The binder, a nanobody, covered a surface of a metal-dependent transcriptional regulator from Pumilibacter where nonpolar and charged helical residues met neighbouring loops. All structures and effects on binding came from computational prediction, not measurement.

Target sequence: MESKSSQLTVSAEDYLEAALVLTLRGERIKVTSIAEMLGVSKPAVTNALESLADKQLLIKRHYGDIFLTEAGKAEAERVYEKHKLLRGFLQSLGVSPQNAEIDCCKIEHDLCDETLNCIKNYMNSRKEI

Starting nanobody: QVQLQESGGGLVQAGGSLRLSCAASGRTSGIYLMGWYRQAPGKERELVATITSGGITYYADSVRGRFTIARDNAKNTVYLQMNSLNPEDTAVYYCNAGEVVVVDPRDIDYWGQGTQVTVSS

In silico complex, binder last:
């Protein structure tokens, strides 16, 4: 089993989230933009996007334009909400914004649905105060 | 073909609030992303806020915490609640909508005609 280091890793979910963020900002999804956002090489982005296209989560066009499929949008939104939930949870515990983002990225791919749901319910009960 | 109609603009004192609305009509079934842009005189049009049909939102840094975007998918309408307005928010605000299935970026976006928001000091 691959263990996580103290450094951030870039998963397929991170690429989908980056694609959704660009879409939300009204920007085109390009290899260069994703590489800059994630701090990875352009070849790494290209390989990740090919894998996502093979899973039918995005479509590449002849001129390098990239678009999320309906399945890709659903998956990207799921990942985005998970990231936002965990970042907010860590900040609610008193973690600084910078460390909350780092630690959120480390754990967001490893938690089971039960844990995420419990965190979500906890956060929602706080809002009712 | 989608038509967007904005409403709710006007003149308001600094510190005040306005609520913009934008109703989409026509062939609306493919609309995934809706949002608001603004353009002040002599400046380029800039993003204010966007929202997906799934409810995921994004805000420009200059409006985060003061503006709230909301969407009623049943009515194909997007709203922008603007609180704590300051003179720098003065601009023409444009509604924008993008289709999911059309993949030509130059032809995907639909724009409203704009509504003026003026914030006096």
């Amino acid at each position: 089993m691959e263990s996580k280091s103290s450094q951030l890793t870039v998963s397929a979910e991170d690429y989908l989230e980056a694609a959704l963020v660009l879409t939300l900002r009204g920007e085109r999804i390009k290899v260069t933009s994703i590489a800059e956002m994630l701090g990875v090489s352009k070849p790494a982005v290209t390989n990740a996007l090919e894998s996502l296209a093979d899973k039918q989560l995005l479509i590449k066009r002849h001129y390098g334009d990239i678009f999320l499929t309906e399945a890709g949008k659903a998956e990207a939104e799921r990942v985005y909400e998970k990231h936002k939930l965990l970042r907010g949870f860590l900040q609610s515990l008193g973690v600084s914004p910078q460390n909350a983002e780092i630690d959120c990225c480390k754990i967001e791919h490893d938690l089971c649905d039960e844990t995420l749901n419990c965190i979500k319910n906890y956060m929602n009960s706080r809002k009712e105060i | 073909q989608v038509q967007l109609q904005e409403s709710g603009g006007g003149l308001v004192q600094a510190g005040g609030s306005l609520r913009l609305s934008c109703a989409a009509s026509g062939r609306t079934s493919g609309i995934y992303l809706m949002g608001w842009y603004r353009q002040a005189p002599g400046k380029e049009r800039e993003l204010v806020a966007t929202i997906t049909s799934g409810g995921i939102t994004y805000y420009a840094d200059s409006v985060r915490g003061r503006f709230t975007i909301a969407r009623d998918n049943a009515k194909n309408t997007v709203y922008l609640q603007m609180n704590s307005l300051n003179p720098e928010d003065t601009a023409v605000y444009y509604c924008n909508a993008g289709e999911v299935v059309v993949v030509d970026p130059r032809d995907i976006d639909y724009w409203g005609q704009g509504t003026q928001v003026t914030v006096s000091s």

Residues were numbered sequentially along each chain, not by an antibody scheme. At the outset, binder Y32 in CDR1 lay against target K73 and E77 and hydrogen-bonded to the latter. Binder L33 touched target L24, and framework L47 touched target R25. In CDR2, T50 hydrogen-bonded to the target's L24 backbone and T52 to E77, while I56 and Y58 covered nearby helical residues. V103 in CDR3 rested on target F67. Each step mutated the incumbent, the best design up to that point.

Step 1 combined L33F in CDR1 with D104N in CDR3, and predicted affinity decreased sharply. L33 had rested on target L24, whereas D104 had only grazed target R61. The variant could not be placed reliably. Crowding by phenylalanine or loss of a negative charge near the arginine could have been responsible.

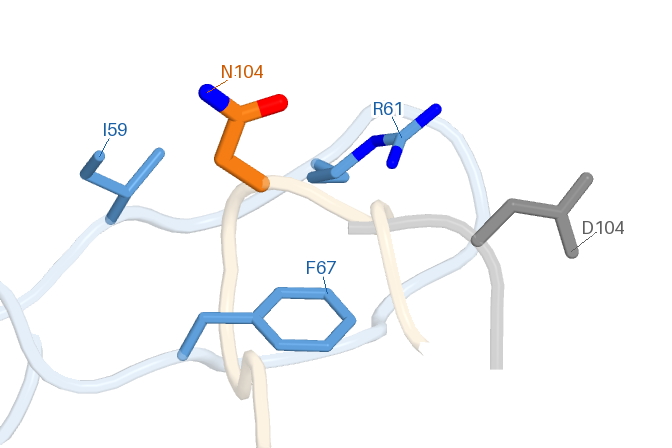
D104N overlaid on the earlier pose near target I59, R61 and F67, with the old side chain gray, the new one orange and target residues blue. Throughout, dashed lines are the polar contacts of just the one model drawn; the discussion ignores those that don't recur across predictions.

Step 2 introduced D104E and P105E in CDR3. Predicted affinity increased, and this variant became the incumbent. Position 104 gave up its glancing contact with target R61, but E105, replacing a proline that had brushed target R28, lay against R61 and formed a salt bridge with it. Binder V100 also settled onto target F67. The new charge pair was a plausible source of the gain, although the mutations were not separated.

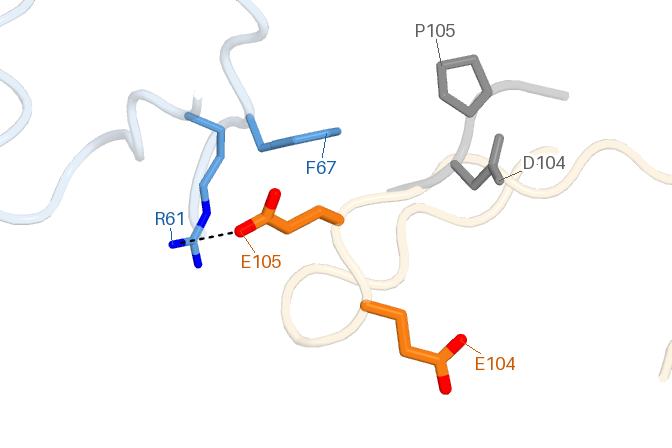
P105E and D104E beside target R61 and F67, with the old binder overlaid on the new pose.

In step 3, I56F in CDR2 caused a large decrease in predicted affinity. The isoleucine had nestled among target L24, E77, Y80 and E81, and no dependable pose emerged with phenylalanine. Both are hydrophobic, which suggested that this site was sensitive to size and shape.

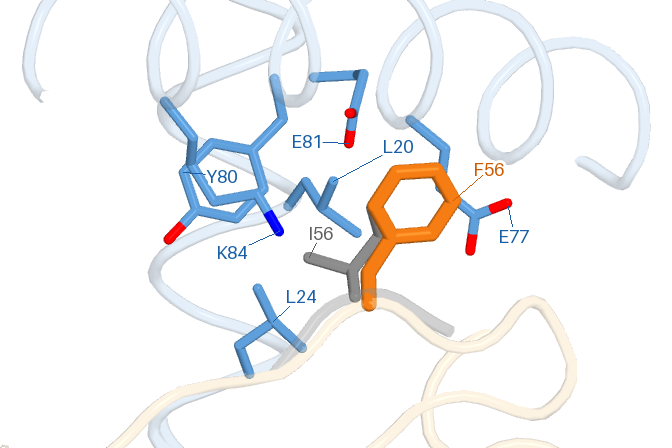
I56F among target L20, L24, E77, Y80, E81 and K84.

With G98D in CDR3, step 4 decreased predicted affinity steeply. The glycine had made no consistent target contact, and the variant's placement was uncertain, so contacts offered no explanation. A negative charge may have been unfavorable at this point in the loop.

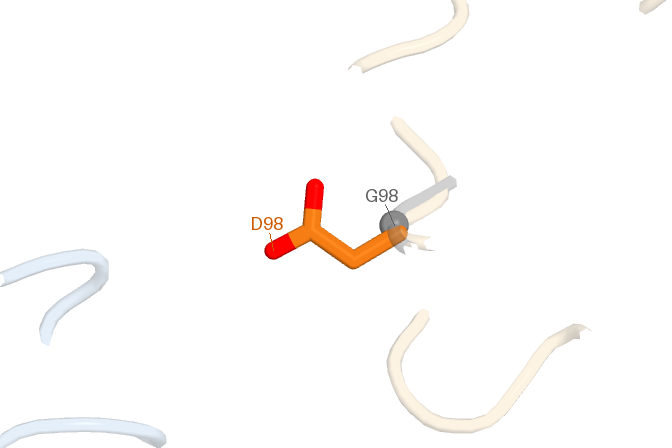
G98D overlaid on the earlier pose, with no target residue close enough to be drawn.

Step 5 tested E105A, and predicted affinity decreased greatly. Alanine could supply neither the reach nor the charge with which the binder's glutamate had engaged target R61, and the complex was no longer modelled with confidence. This single mutation supported the inference that E105 had contributed to the gain in step 2.

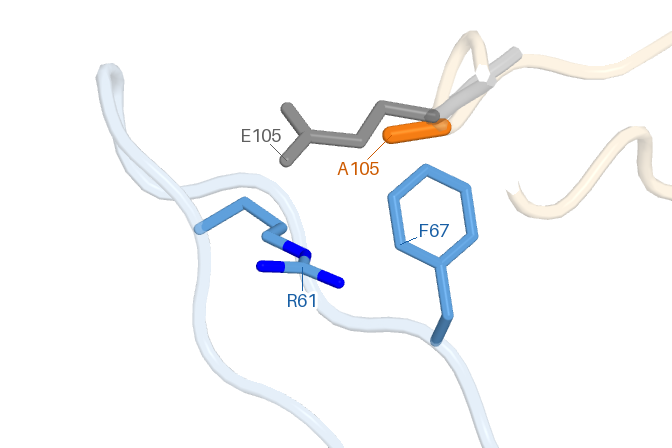
E105A overlaid on the earlier pose near target R61 and F67.

Y32R in CDR1, at step 6, brought a large decrease in predicted affinity. The tyrosine had lain across target T23, K73 and E77 while hydrogen-bonding to E77. Arginine yielded no reliable pose. It could in principle have paired with E77, but it lacked the aromatic ring and may have been repelled by K73.

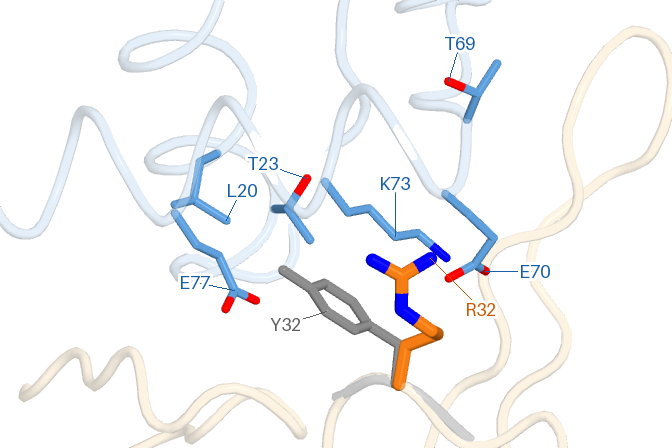
Y32R overlaid on the earlier pose near target T23, K73 and E77.

Step 7 made G98R, which increased predicted affinity and was carried forward. Where glycine had lacked a steady partner, arginine reached target G26, resting against it and hydrogen-bonding to its backbone. Binder Y32 additionally met target L20. Together with G98D, this suggested that the position suited a long, positive hydrogen-bond donor over a short acid, perhaps also because target E27 was nearby.

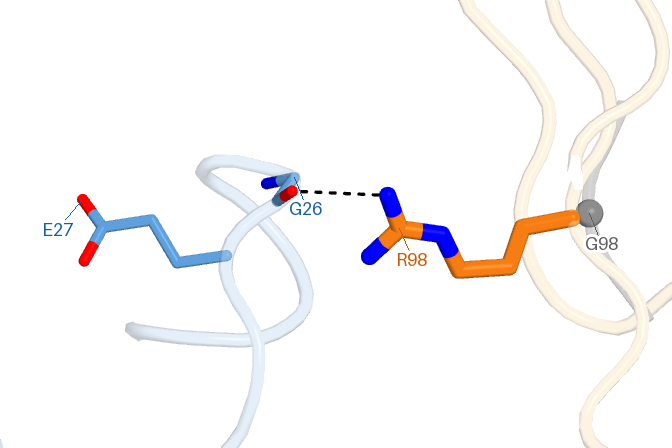
G98R beside target G26 and E27.

After G54S in CDR2, at step 8, predicted affinity was essentially unchanged. Glycine had skimmed target E77, and serine formed a hydrogen bond to it, but binder T52 lost its own bond to that residue. One hydroxyl had apparently taken over from another, and the incumbent was retained.

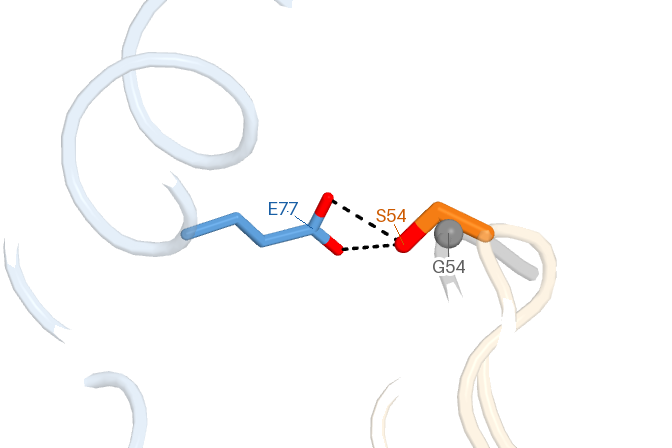
G54S beside target E77.

Step 9 paired I56E in CDR2 with V100G in CDR3, and predicted affinity decreased. E56 kept the isoleucine's neighbours and formed a salt bridge with target K84, but came close to the like charge of target E81. G100 exchanged side-chain contact with target F67 for a backbone hydrogen bond to L68.

The pose also shifted. Binder T52 met target L24, and binder V103 and E104 made backbone bonds to target I66 and I29, respectively, while R98 no longer rested on G26, nor E105 on R61. Repulsion and lost packing may have outweighed the new bonds, but neither mutation could be singled out.

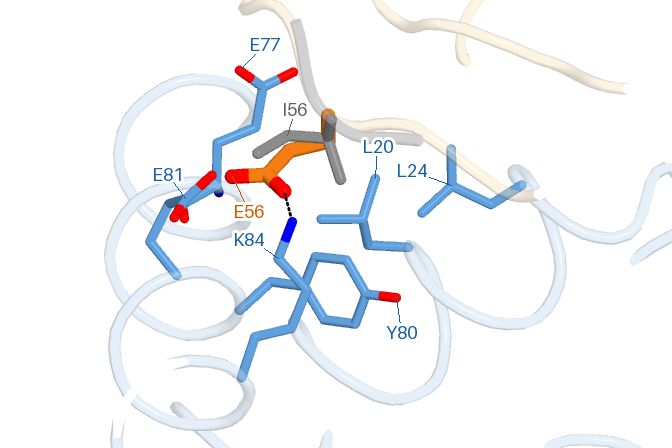
I56E among target L24, E77, Y80, E81 and K84.

R106S in CDR3, at step 10, left predicted affinity about level and was not kept. Arginine and serine each made only marginal contact with target F67, consistent with a peripheral position whose side chain contributed little.

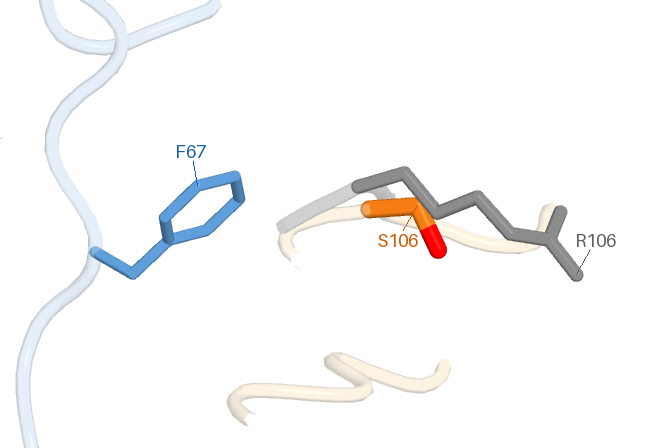
R106S near target F67.

Step 11 joined L33S in CDR1 to D107Q in CDR3, and predicted affinity decreased substantially. L33 had covered target T23 and L24, while D107 had only skirted target R28 and F67. No trustworthy pose resulted. Serine removed hydrophobic bulk and glutamine removed a charge, and this step alone could not distinguish their effects.

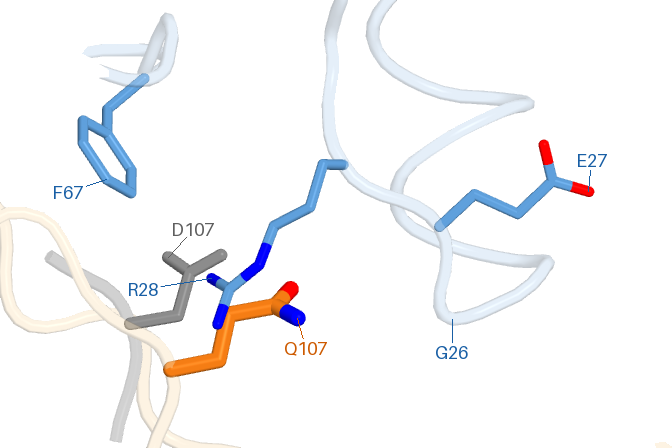
D107Q near target G26, E27, R28 and F67.

Y58F in CDR2 and D107H in CDR3 together, in step 12, decreased predicted affinity by a wide margin. Y58 had lain against target L24 and R25, and D107 had sat at the edge of the interface. The variant's position was unresolved, leaving it unclear whether the missing hydroxyl, the histidine or their combination was responsible.

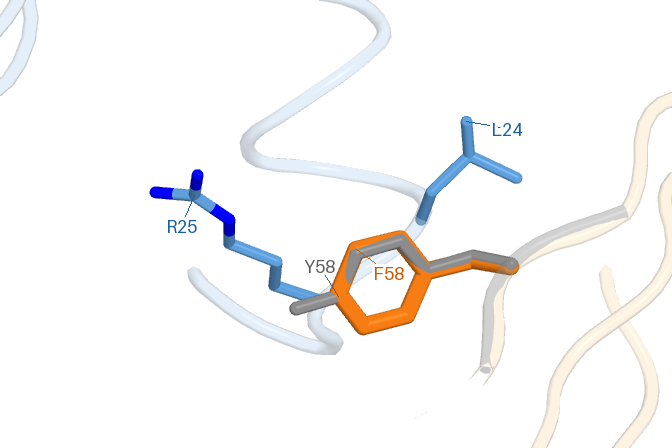
Y58F overlaid on the earlier pose near target L24 and R25.

For L33Y and V100Y, in step 13, predicted affinity decreased heavily. These binder positions had contacted target T23 and L24, and target F67, respectively. With both aliphatic side chains replaced by larger rings, no convincing pose was found. Crowding at either site was a possible cause.

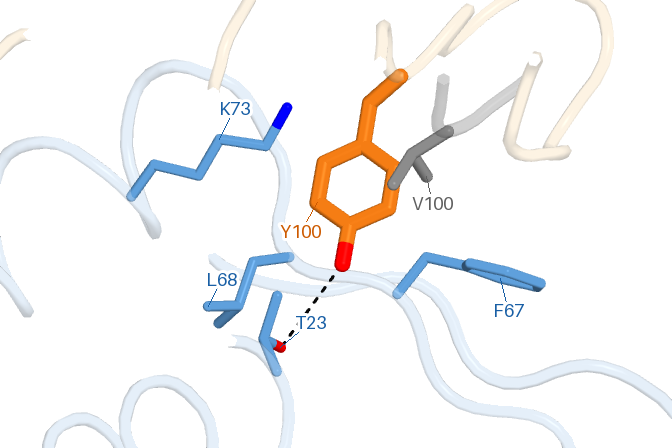
V100Y near target T23, F67, L68 and K73.

Step 14 made I56V and Y58T in CDR2, with a large decrease in predicted affinity. Both original residues had touched target L24, with I56 also reaching E77, Y80 and E81, and Y58 reaching R25. The variant could not be positioned with confidence. Shortening both side chains may have left this patch poorly covered.

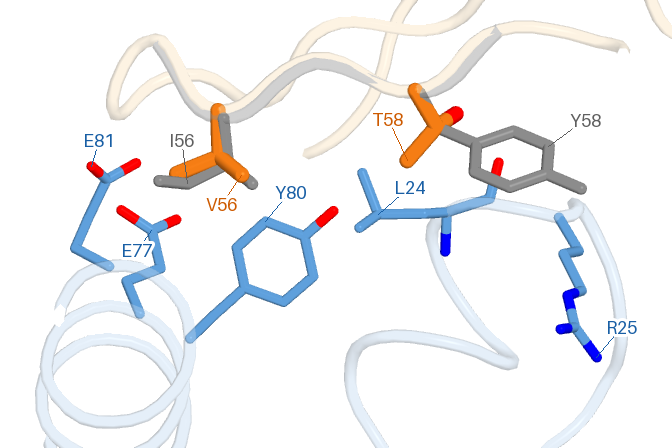
I56V and Y58T overlaid on the earlier pose near target L24, R25, E77, Y80 and E81.

In step 15, I56Y decreased predicted affinity sharply. Tyrosine contacted the same target residues as isoleucine, namely L24, E77, Y80 and E81, and binder T52 even gained contact with L24. The contacts therefore did not explain the loss, though the similar result with phenylalanine suggested that an aromatic ring fitted poorly here.

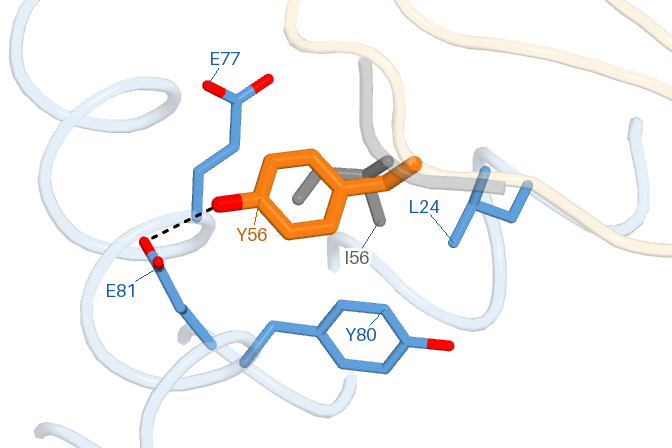
I56Y among target L24, E77, Y80 and E81.

Step 16 introduced D107Q alone. Predicted affinity increased, and the variant became the incumbent. Aspartate had merely brushed target R28 and F67, whereas glutamine lay against R28. Its extra length presumably mattered more than a negative charge near that arginine. The result also pointed to L33S as the likely cause of the loss in step 11.

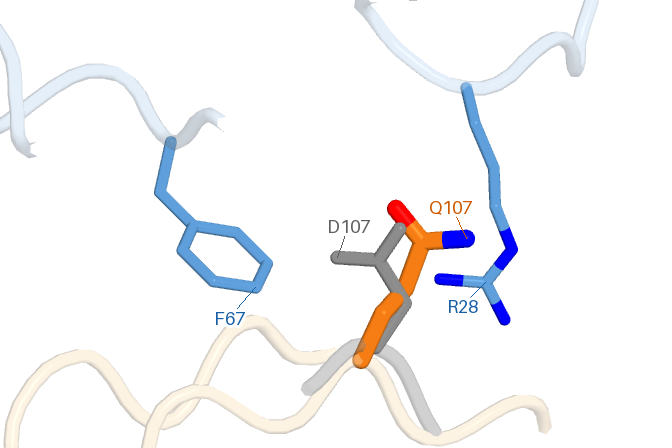
D107Q beside target R28 and F67.

Step 17 combined Y58G in CDR2 with V102E in CDR3, and predicted affinity scarcely changed, so the incumbent stayed. Position 58 went from covering target L24 and R25 to grazing L24, and binder L33 lost its contact with L24. Position 102 moved from target I59 to F67. Either the new contact offset these losses or the tyrosine contributed less than its contacts implied.

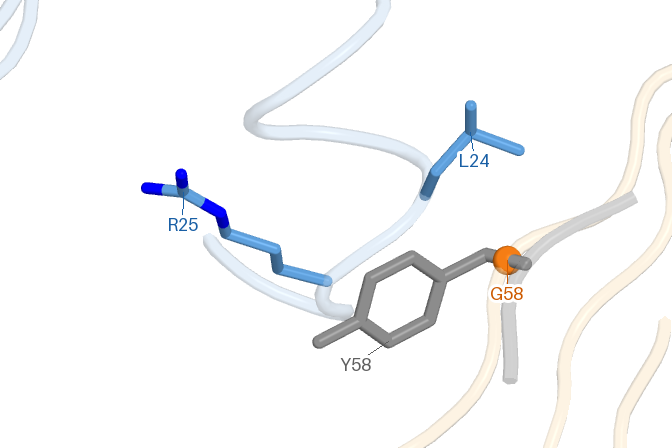
Y58G near target L24 and R25.

The best design overall was that of step 16, carrying G98R, D104E, P105E and D107Q, all in CDR3. Its predicted affinity was far higher than that of the starting nanobody, and its interface was modelled with confidence.

Final nanobody: QVQLQESGGGLVQAGGSLRLSCAASGRTSGIYLMGWYRQAPGKERELVATITSGGITYYADSVRGRFTIARDNAKNTVYLQMNSLNPEDTAVYYCNAREVVVVEERQIDYWGQGTQVTVSS

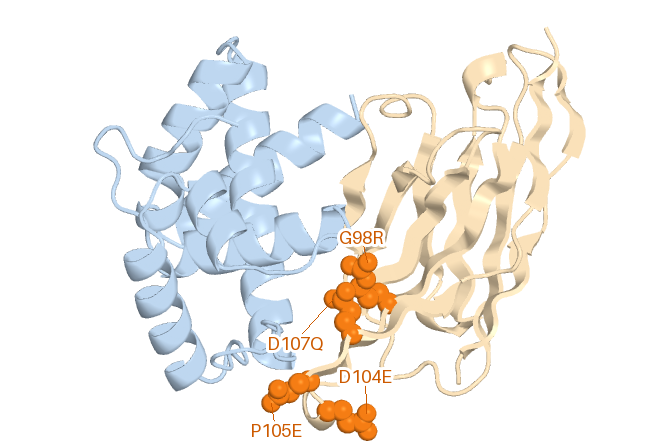
The final complex, with the target pale blue, the binder pale orange and side chains that differ from the start shown as orange spheres.

On the target's helices, the predictions favored binder Y32 across L20, T23, K73 and E77, and isoleucine at binder position 56 between L24 and Y80. Less directly, they favored leucine at position 33 over T23 and L24. Binder T50 and T52 supplied hydrogen bonds to the L24 backbone and E77, and L47 and Y58 covered R25, although Y58 was replaceable in one combination. On the target's loops, the predictions favored long polar side chains: binder R98 for the G26 backbone, E105 for R61 and Q107 for R28, with V100 and V102 resting on F67 and I59.

They disfavored aromatic rings at binder position 56, arginine at 32, aspartate at 98 and alanine at 105. Every replacement at 33 or 100, and valine or glutamate at 56, also fared worse, but only in paired mutations. Serine at 54 or 106 offered no predicted advantage.